Editing a nanobody against a YopX domain protein from Gemella

A tryptophan, with a phenylalanine beside it, marked the modelled binding site on the target, a YopX protein domain-containing protein from Gemella. The binder was a nanobody of 120 residues. Every structure and effect reported here came from computational prediction, and none was measured.

Target sequence: MLPPKIYVKDRKKVYDVECLNFDNKTVGFHDKHGFLYLFNFEEVIFMENTGFKDKNGNNIYEGDIVKCHNKYSEIRKNVMGEYYLGYRGLVEEDLWFTNTISEVVGNIFENDFKF

Starting nanobody: QVQLQESGGGLVQAGGSLRLSCAASGSTSSIGSMGWYRQAPGKEREQVAGIFSSGYTAYADSVKGRFTISRDNDTVYLQMNSLKPEDTAVYYCAAKSRLVSEYGKSELYWGQGTQVTVSS

Backbone model:
């Protein structure tokens, strides 16, 4: 199972997930000082790992913003479970083929997605 | 509903060139992207080169500057120059149907493969 990222609503920031407890419905990470922070599931938005890597070898997550051919697109998943590059509400390209020329540059939670 | 047929493989000396072709037939109007993959014995199939419906191309780092993908309608080509023994593999053509909606499903089609062998 590939770990997701989380957007922590109160912090307005995205973090790598280091621990996840389904019994307590909590998810968390350690800060740069080594302190563990835990959040209830309702305090976060999960960003699913797509299983694809960008051109630099970085994992691509749902909600990421990628640069591809000097165009910025949001990584989305359709109702059939296919990941794609979204642009202005439209399907631009699916991710399966384009990931090798895409570069993760941000995400929709932390960055102003204007095109 | 799409069939892909590769051609142009063979045996070539290191430093030589080959041109692979892949012709698509059937419901080809739905094809968005086409590309080439390869699989060497004992290795996983890897992406080599792709060409998107937009006309943009992508290449694996190991072939950049040596291989060129191009497309003429429903036929995709791979010009392979400066071939190395490491390029020895079965080369597969692939085509993916255009994903056009939130409810669409994109189909992936594979050719049967063509052997490329590069001798020292």
């Amino acid at each position: 199972m590939l770990p997701p990222k989380i957007y922590v609503k109160d912090r307005k920031k995205v973090y790598d997930v280091e621990c996840l407890n389904f019994d307590n419905k909590t998810v968390g990470f350690h800060d740069k000082h080594g302190f563990l922070y835990l959040f209830n599931f309702e305090e976060v938005i999960f960003m699913e790992n797509t299983g694809f890597k960008d051109k630099n070898g970085n994992n691509i997550y749902e909600g990421d913003i990628v640069k591809c051919h000097n165009k910025y697109s949001e990584i989305r998943k359709n109702v059939m479970g296919e990941y794609y590059l979204g642009y202005r509400g439209l399907v631009e390209e699916d991710l399966w083929f384009t990931n090798t020329i895409s570069e993760v540059v941000g995400n929709i939670f932390e960055n102003d997605f204007k095109f | 509903q799409v069939q892909l047929q590769e051609s142009g493989g063979g045996l070539v000396q290191a430093g030589g060139s080959l041109r692979l072709s892949c012709a698509a037939s059937g419901s080809t109007s739905s094809i968005g992207s086409m590309g080439w993959y390869r699989q060497a014995p004992g290795k996983e199939r890897e992406q080599v080169a792709g060409i998107f419906s937009s006309g943009y191309t992508a290449y694996a780092d190991s072939v950049k500057g040596r291989f060129t993908i191009s497309r003429d309608n429903d036929t995709v080509y791979l010009q392979m120059n400066s071939l190395k023994p490491e390029d020895t593999a079965v080369y597969y053509c692939a085509a993916k149907s255009r994903l056009v909606s939130e409810y669409g499903k994109s189909e992936l089609y594979w050719g049967q493969g063509t052997q490329v062998t590069v001798s020292s």

Numbering ran sequentially along each chain and followed no antibody scheme. In the starting model, the target's Trp96 and Phe97 met the binder's framework Tyr37. CDR2 lay against target His69, Glu93 and the stretch from Phe97 to Ile101, while CDR3 ran along target residues 76 to 84 and reached Asp94 and Trp96. Each variant was made from, and compared with, the best design so far, called the reference.

1. The binder was changed by G35F/G50D/L108I, and predicted binding was impaired. Gly35 in CDR1 and Gly50 in CDR2 had grazed target Phe97, while Leu108 in CDR3 had rested on target Trp96. The variant could not be placed on the target with confidence. Bulk or charge may have crowded the aromatic pair, but no single edit could be blamed.

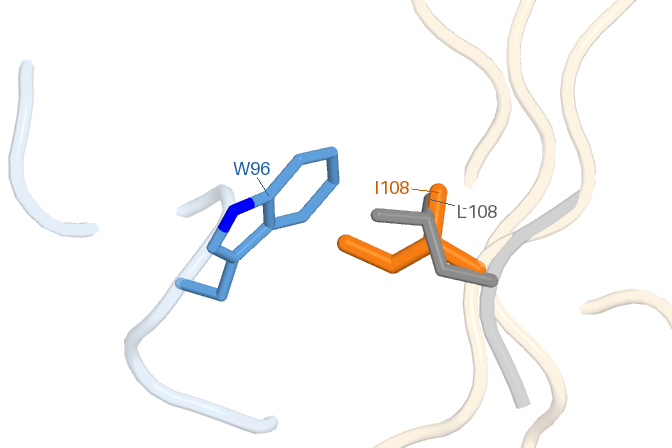
L108I laid onto the earlier design's pose near target Trp96, with the old side chain in gray, the new one in orange and the target in blue. Only one of the repeated predictions is pictured each time, with dashes for its possible hydrogen bonds; the discussion ignores those that don't recur across predictions.

2. S33D/G35T/Y56F was a predicted regression from the reference, again without a reliable pose. Ser33 in CDR1 had sat at the edge of target Glu93, so an aspartate there could have brought like charges together. Thr35 added bulk near target Phe97, and Phe56 removed the hydroxyl from a CDR2 ring that had leaned on target His69.

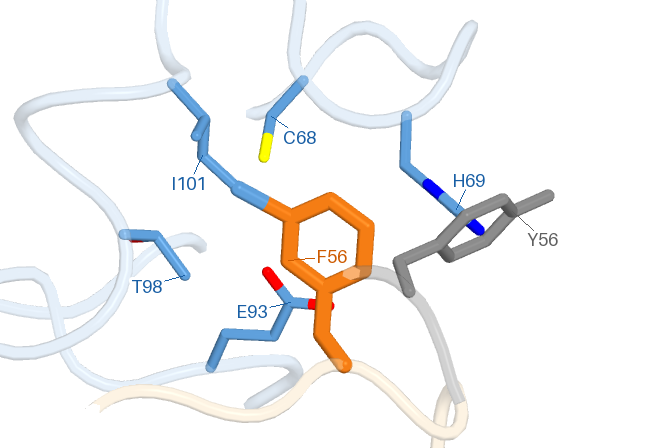
Y56F among target Cys68, His69, Glu93, Thr98 and Ile101.

3. Predicted affinity after S101G/K105L/L108K stood below that of the reference. In CDR3, Ser101 had only brushed target Asn78 and Val91, Lys105 had lain against target Met80, and Leu108 had covered target Trp96. No dependable pose emerged, though replacing a hydrophobic partner of the tryptophan with a charged one was a plausible cost.

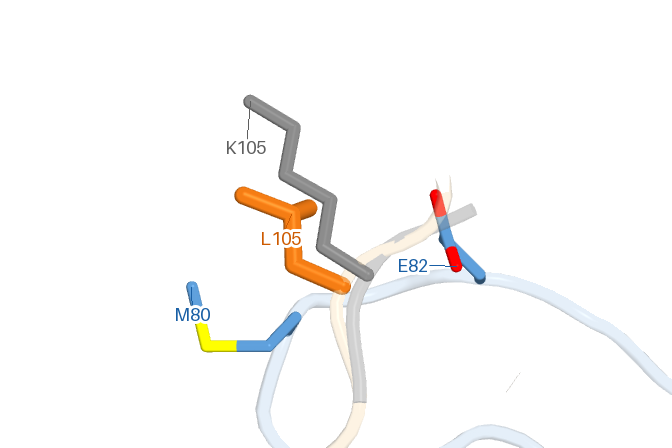
K105L beside target Met80 and Glu82.

4. The S33I edit boosted predicted affinity for the target. Where serine had hardly reached target Glu93, isoleucine packed against target Trp96 and Phe97, probably giving the two rings a nonpolar surface to bury themselves against. Binder Gln47 gained a hydrogen bond to target Asn99, and at target Glu93 a hydrogen bond from binder Ser53 gave way to packing by Phe52. This variant became the reference.

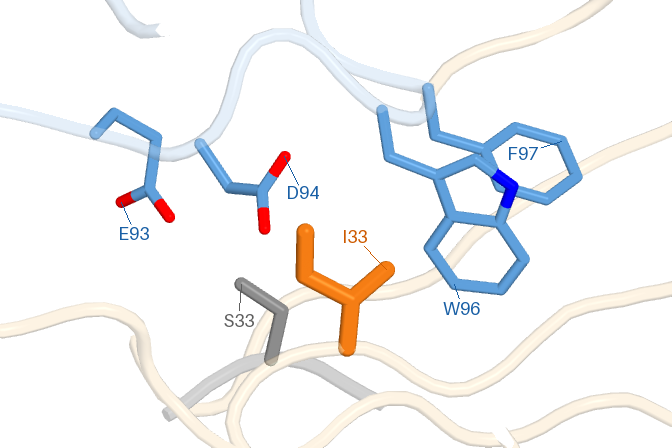
S33I with target Glu93, Asp94, Trp96 and Phe97.

5. Y56F/S101G/K105L brought a probable impairment in the model. Phe56 still met target His69. Leu105 kept the contact with target Met80 but could only pack against target Glu82, with which Lys105 formed a salt bridge in the current reference. Binder positions 101 and 102 also lost backbone hydrogen bonds to target Asn78. These polar losses may together have accounted for the decline.

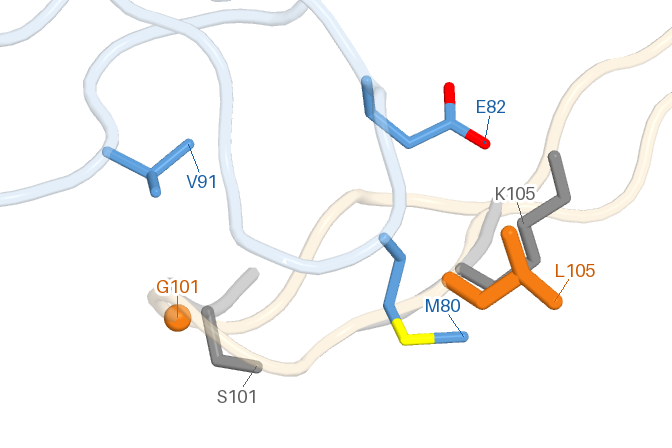
K105L and S101G near target Met80, Glu82 and Val91.

6. For I33M/F52L/S101R, the prediction was weaker binding. Met33 touched target Asp94 and Trp96 but left Phe97, and the smaller Leu52 in CDR2 no longer reached target Ile101. Arg101 found new contacts with target Val79, Tyr84, Gly89 and Val91, while its neighbour Glu102 lost its hold on target Asn78 and Val79. The gains, including new CDR2 hydrogen bonds to target Glu93, apparently did not repay the losses.

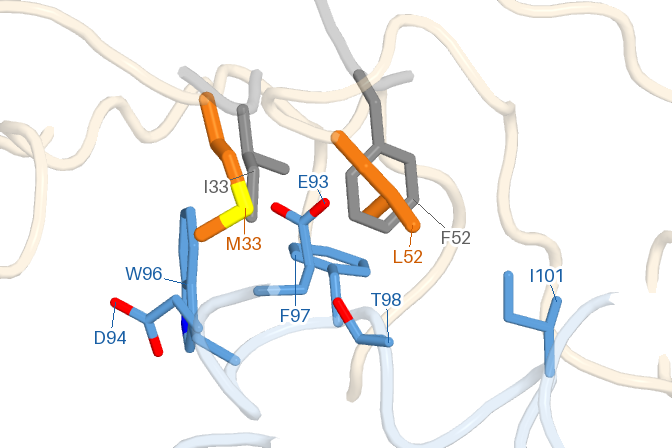
F52L and I33M against target Glu93, Asp94, Trp96, Phe97, Thr98 and Ile101.

7. The binder was changed by S54R/A58G/S106G, and predicted binding was enhanced. Arg54 in CDR2, like the serine before it, made no lasting contact. Gly58 remained just within reach of target Thr100 and Ile101, and Gly106 in CDR3 kept the backbone hydrogen bond to target Glu82. Binder Ser53 recovered its bond to target Glu93 as Phe52 lost contact with that residue. These small shifts did not clearly explain the gain. All three edits were carried forward.

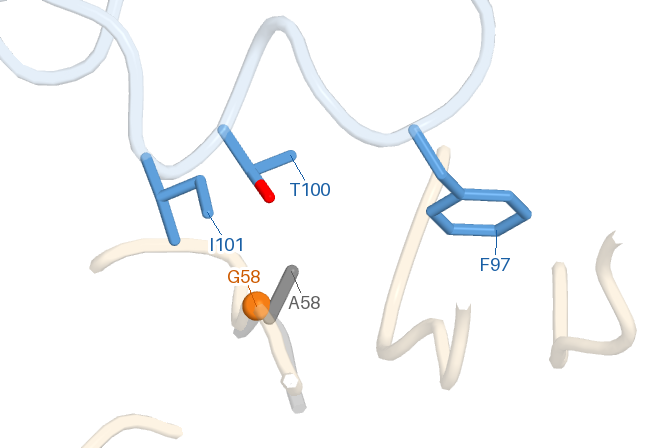
A58G near target Phe97, Thr100 and Ile101.

8. I33S/G58A/G106S was a large predicted regression from the reference. Ser33 gave up the packing on target Trp96 and only skimmed Phe97, Ser106 failed to hold the backbone bond to target Glu82, and Ala58 made merely glancing contacts. Since S33I had helped alone, its reversal probably explained part of the fall.

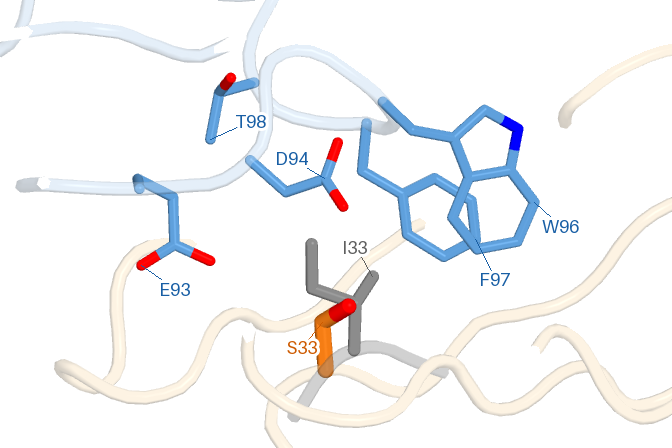
I33S with target Glu93, Asp94, Trp96, Phe97 and Thr98.

9. Predicted affinity after G104V stood about level with that of the reference. This CDR3 position bonded to target Asn78 through its backbone, which valine could do as well as glycine. Binder Ile33 gained contact with target Asp94, while Leu99 left target Tyr84 and Val91 and Glu102 lost a backbone bond to target Asn78. The edit was not adopted at this point.

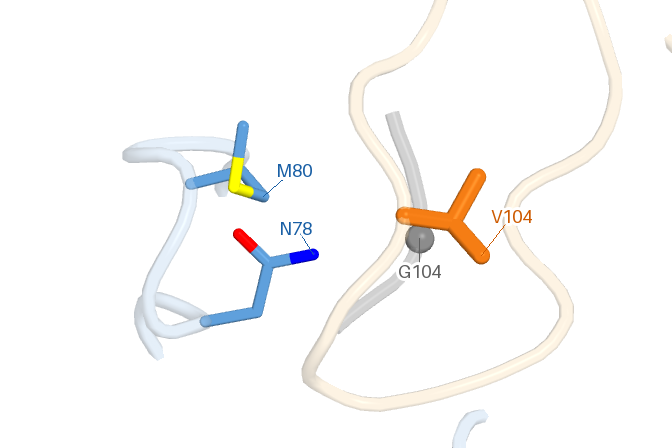
G104V beside target Asn78 and Met80.

10. The G35L/T57V/S101R edits severely compromised predicted affinity, and no trustworthy pose remained. In the reference, Gly35 had grazed target Phe97, Thr57 in CDR2 had grazed target Ile101, and Ser101 had made a backbone bond to target Asn78. Arg101 had allowed a pose in variant 6, whereas all three variants replacing Gly35 lacked one. This suggested little room at position 35, although it was never edited alone.

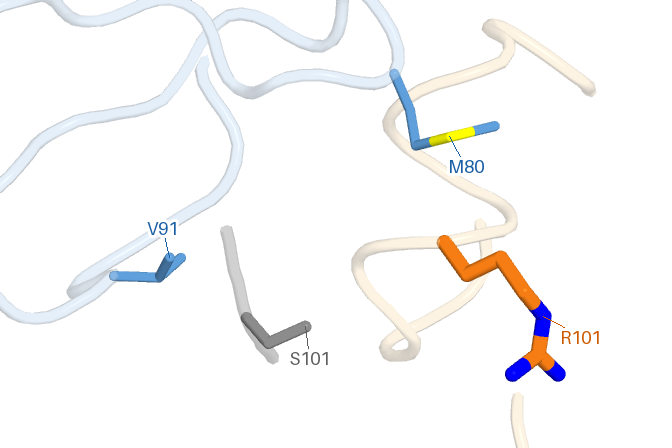
S101R laid onto the earlier design's pose near target Met80 and Val91.

11. M34Y/S97T/G104V brought a probable improvement in the model. Neither position 34 in CDR1 nor 97 in CDR3 held the target before or after, and Val104 repeated its behaviour in variant 9, with the same shifts at binder Ile33 and Leu99. Binder Arg54, however, now formed a salt bridge with target Glu93. Because G104V alone had been neutral, the other edits may have helped indirectly by settling the loops. This variant became the reference.

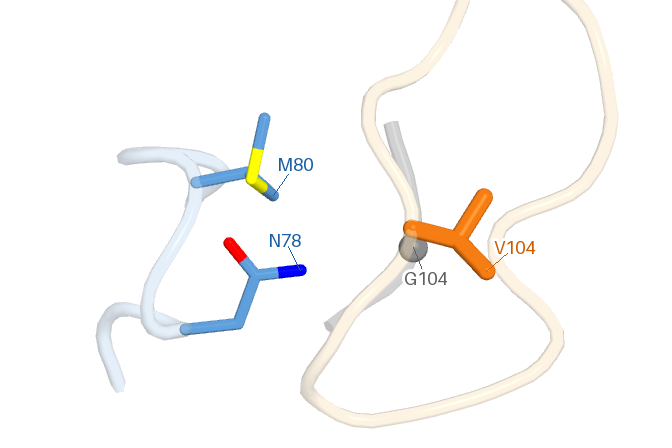
G104V with target Asn78 and Met80.

12. For L99I/S101D/V104P, the prediction was weaker binding. Ile99 in CDR3 added target Tyr84 to its contacts, Pro104 added target Val79 and Met80, and Asp101 stayed peripheral. Yet binder Glu102 lost its hydrogen bonds to the target's Val79 backbone and to Tyr84, and Ile33 left target Asp94. A stiffer or reshaped loop may have gained packing at the expense of these anchors.

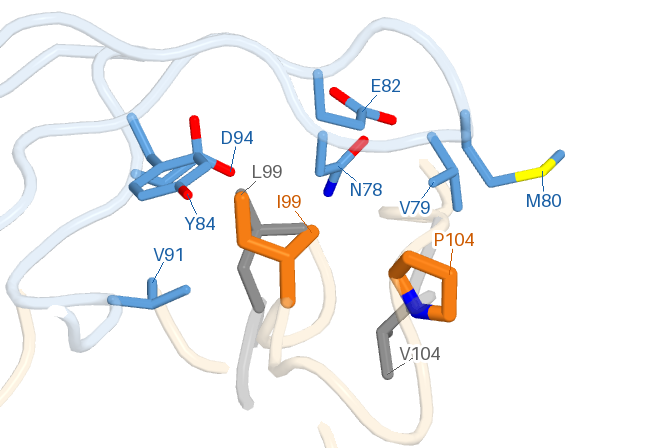
L99I and V104P among target Asn78, Val79, Met80, Glu82, Tyr84, Val91 and Asp94.

13. The binder was changed by K105Y alone, and predicted binding was impaired. Tyrosine packed against target Met80 just as lysine had. The visible change lay in CDR2, where Arg54 lost salt bridges to target Glu92 and Glu93, along with an unfavourable approach to target Lys71. The local contacts did not explain this, but every variant lacking Lys105 had fared worse, which suggested a value for positive charge near target Glu82.

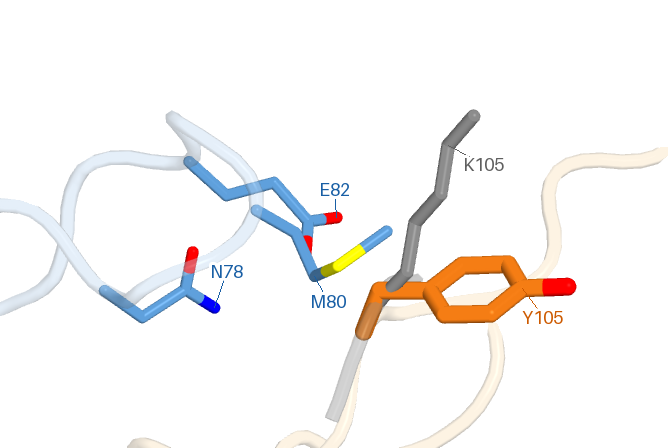
K105Y near target Asn78, Met80 and Glu82.

14. I33S/G58A/V104S was a predicted regression from the reference. Ser33 retained target Trp96 but lost Asp94 and Phe97. Ala58 remained marginal, and Ser104 kept the backbone bond to target Asn78. Binder Gln47 also lost its bond to target Asn99, and Glu102 its packing on target Tyr84. As in variant 8, thinner cover of the aromatic pair was a likely contributor.

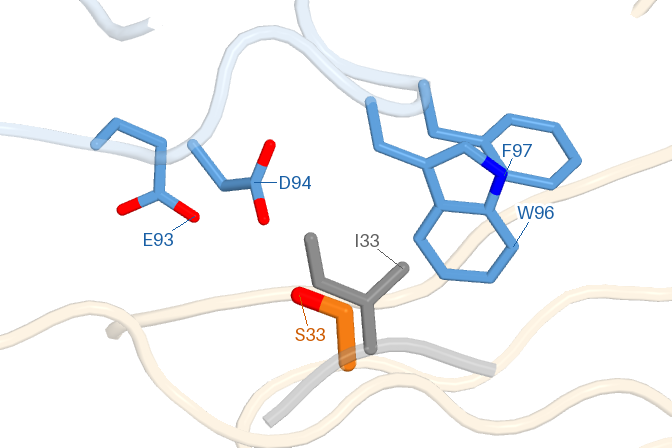
I33S beside target Glu93, Asp94, Trp96 and Phe97.

15. Predicted affinity after F52H/S53K/V104Q stood roughly level with that of the reference. His52 gave up target Phe97 and Ile101 but packed on target Glu93 and hydrogen-bonded to Thr98. Lys53 lost the serine's bond to target Glu93 without forming a salt bridge, and Gln104 preserved the backbone bond to target Asn78. The histidine's new contacts may have offset the losses. The reference was retained.

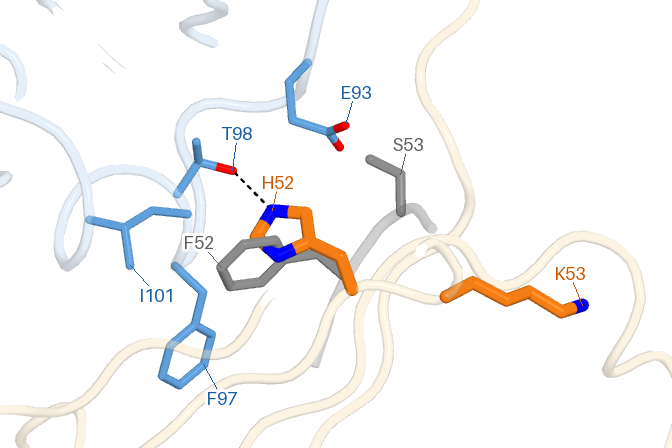
F52H and S53K with target Glu93, Phe97, Thr98 and Ile101.

16. The G58L/A95N/E102I edits severely compromised predicted affinity. Ile102 kept the backbone bond to target Val79 and the packing on Tyr84, but could make neither glutamate's salt bridge to target Arg76 nor its hydrogen bond to Tyr84. Leu58 pressed onto target Phe97 and Ile101, apparently displacing binder Phe52 from both and Ile33 from Phe97. Asn95 lost alanine's faint contact with target Trp96. Both crowding and the missing charge could have contributed.

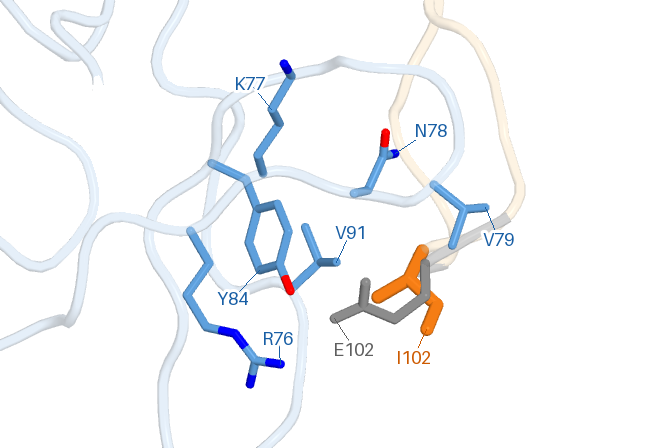
E102I among target Arg76, Lys77, Asn78, Val79, Tyr84 and Val91.

17. S101D made probably no difference in the model, and the reference was retained. Aspartate, like serine, only brushed target Asn78 and Val91, so its charge presumably had little to engage. This also made it a less likely cause of the decline in variant 12.

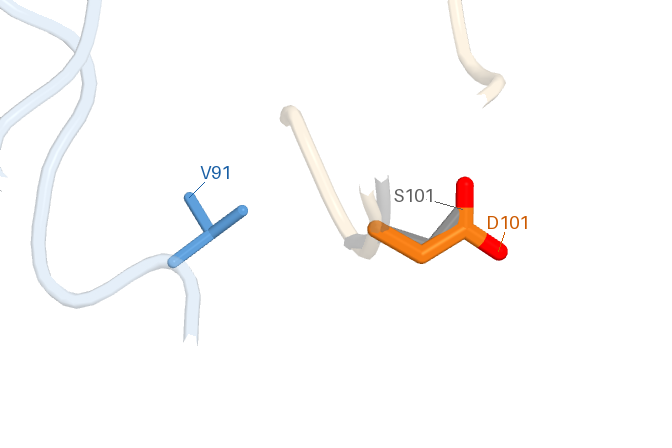
S101D near target Val91.

The best design was variant 11, which carried S33I/M34Y/S54R/A58G/S97T/G104V/S106G. It was predicted to bind far better than the starting nanobody, with moderate confidence in the modelled interface.

Final nanobody: QVQLQESGGGLVQAGGSLRLSCAASGSTSSIGIYGWYRQAPGKEREQVAGIFSRGYTGYADSVKGRFTISRDNDTVYLQMNSLKPEDTAVYYCAAKTRLVSEYVKGELYWGQGTQVTVSS

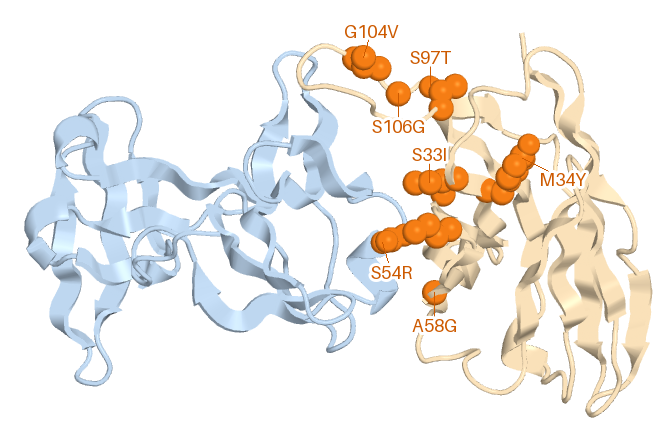
The final complex, with the target in pale blue, the binder in pale orange and the side chains that differ from the start as orange spheres.

The predictions favoured, above all, hydrophobic cover for the target's Trp96 and Phe97. Isoleucine at binder position 33 was the only edit shown to help alone, and it joined Tyr37, Phe52 and Leu108 around those rings. Histidine was tolerated at 52 in one combination. Nearby positions 35 and 58, and perhaps 50, appeared best left as glycine.

Around this patch, the favoured designs matched the target's charges. Binder Lys96, never edited, paired with target Glu82 and Asp94; Arg54 paired with target Glu92 and Glu93; and Glu102 held target Arg76 and Tyr84. Lysine was preferred at 105, against target Met80. Backbone bonds from binder positions 102, 104 and 106 tied CDR3 to target Val79, Asn78 and Glu82, with glycine, valine or glutamine tolerated at 104 and serine or aspartate at 101. The predictions argued against shrinking position 33, crowding Phe97, removing the charges at 102 or 105, and trading the loop's hydrogen bonds for extra packing.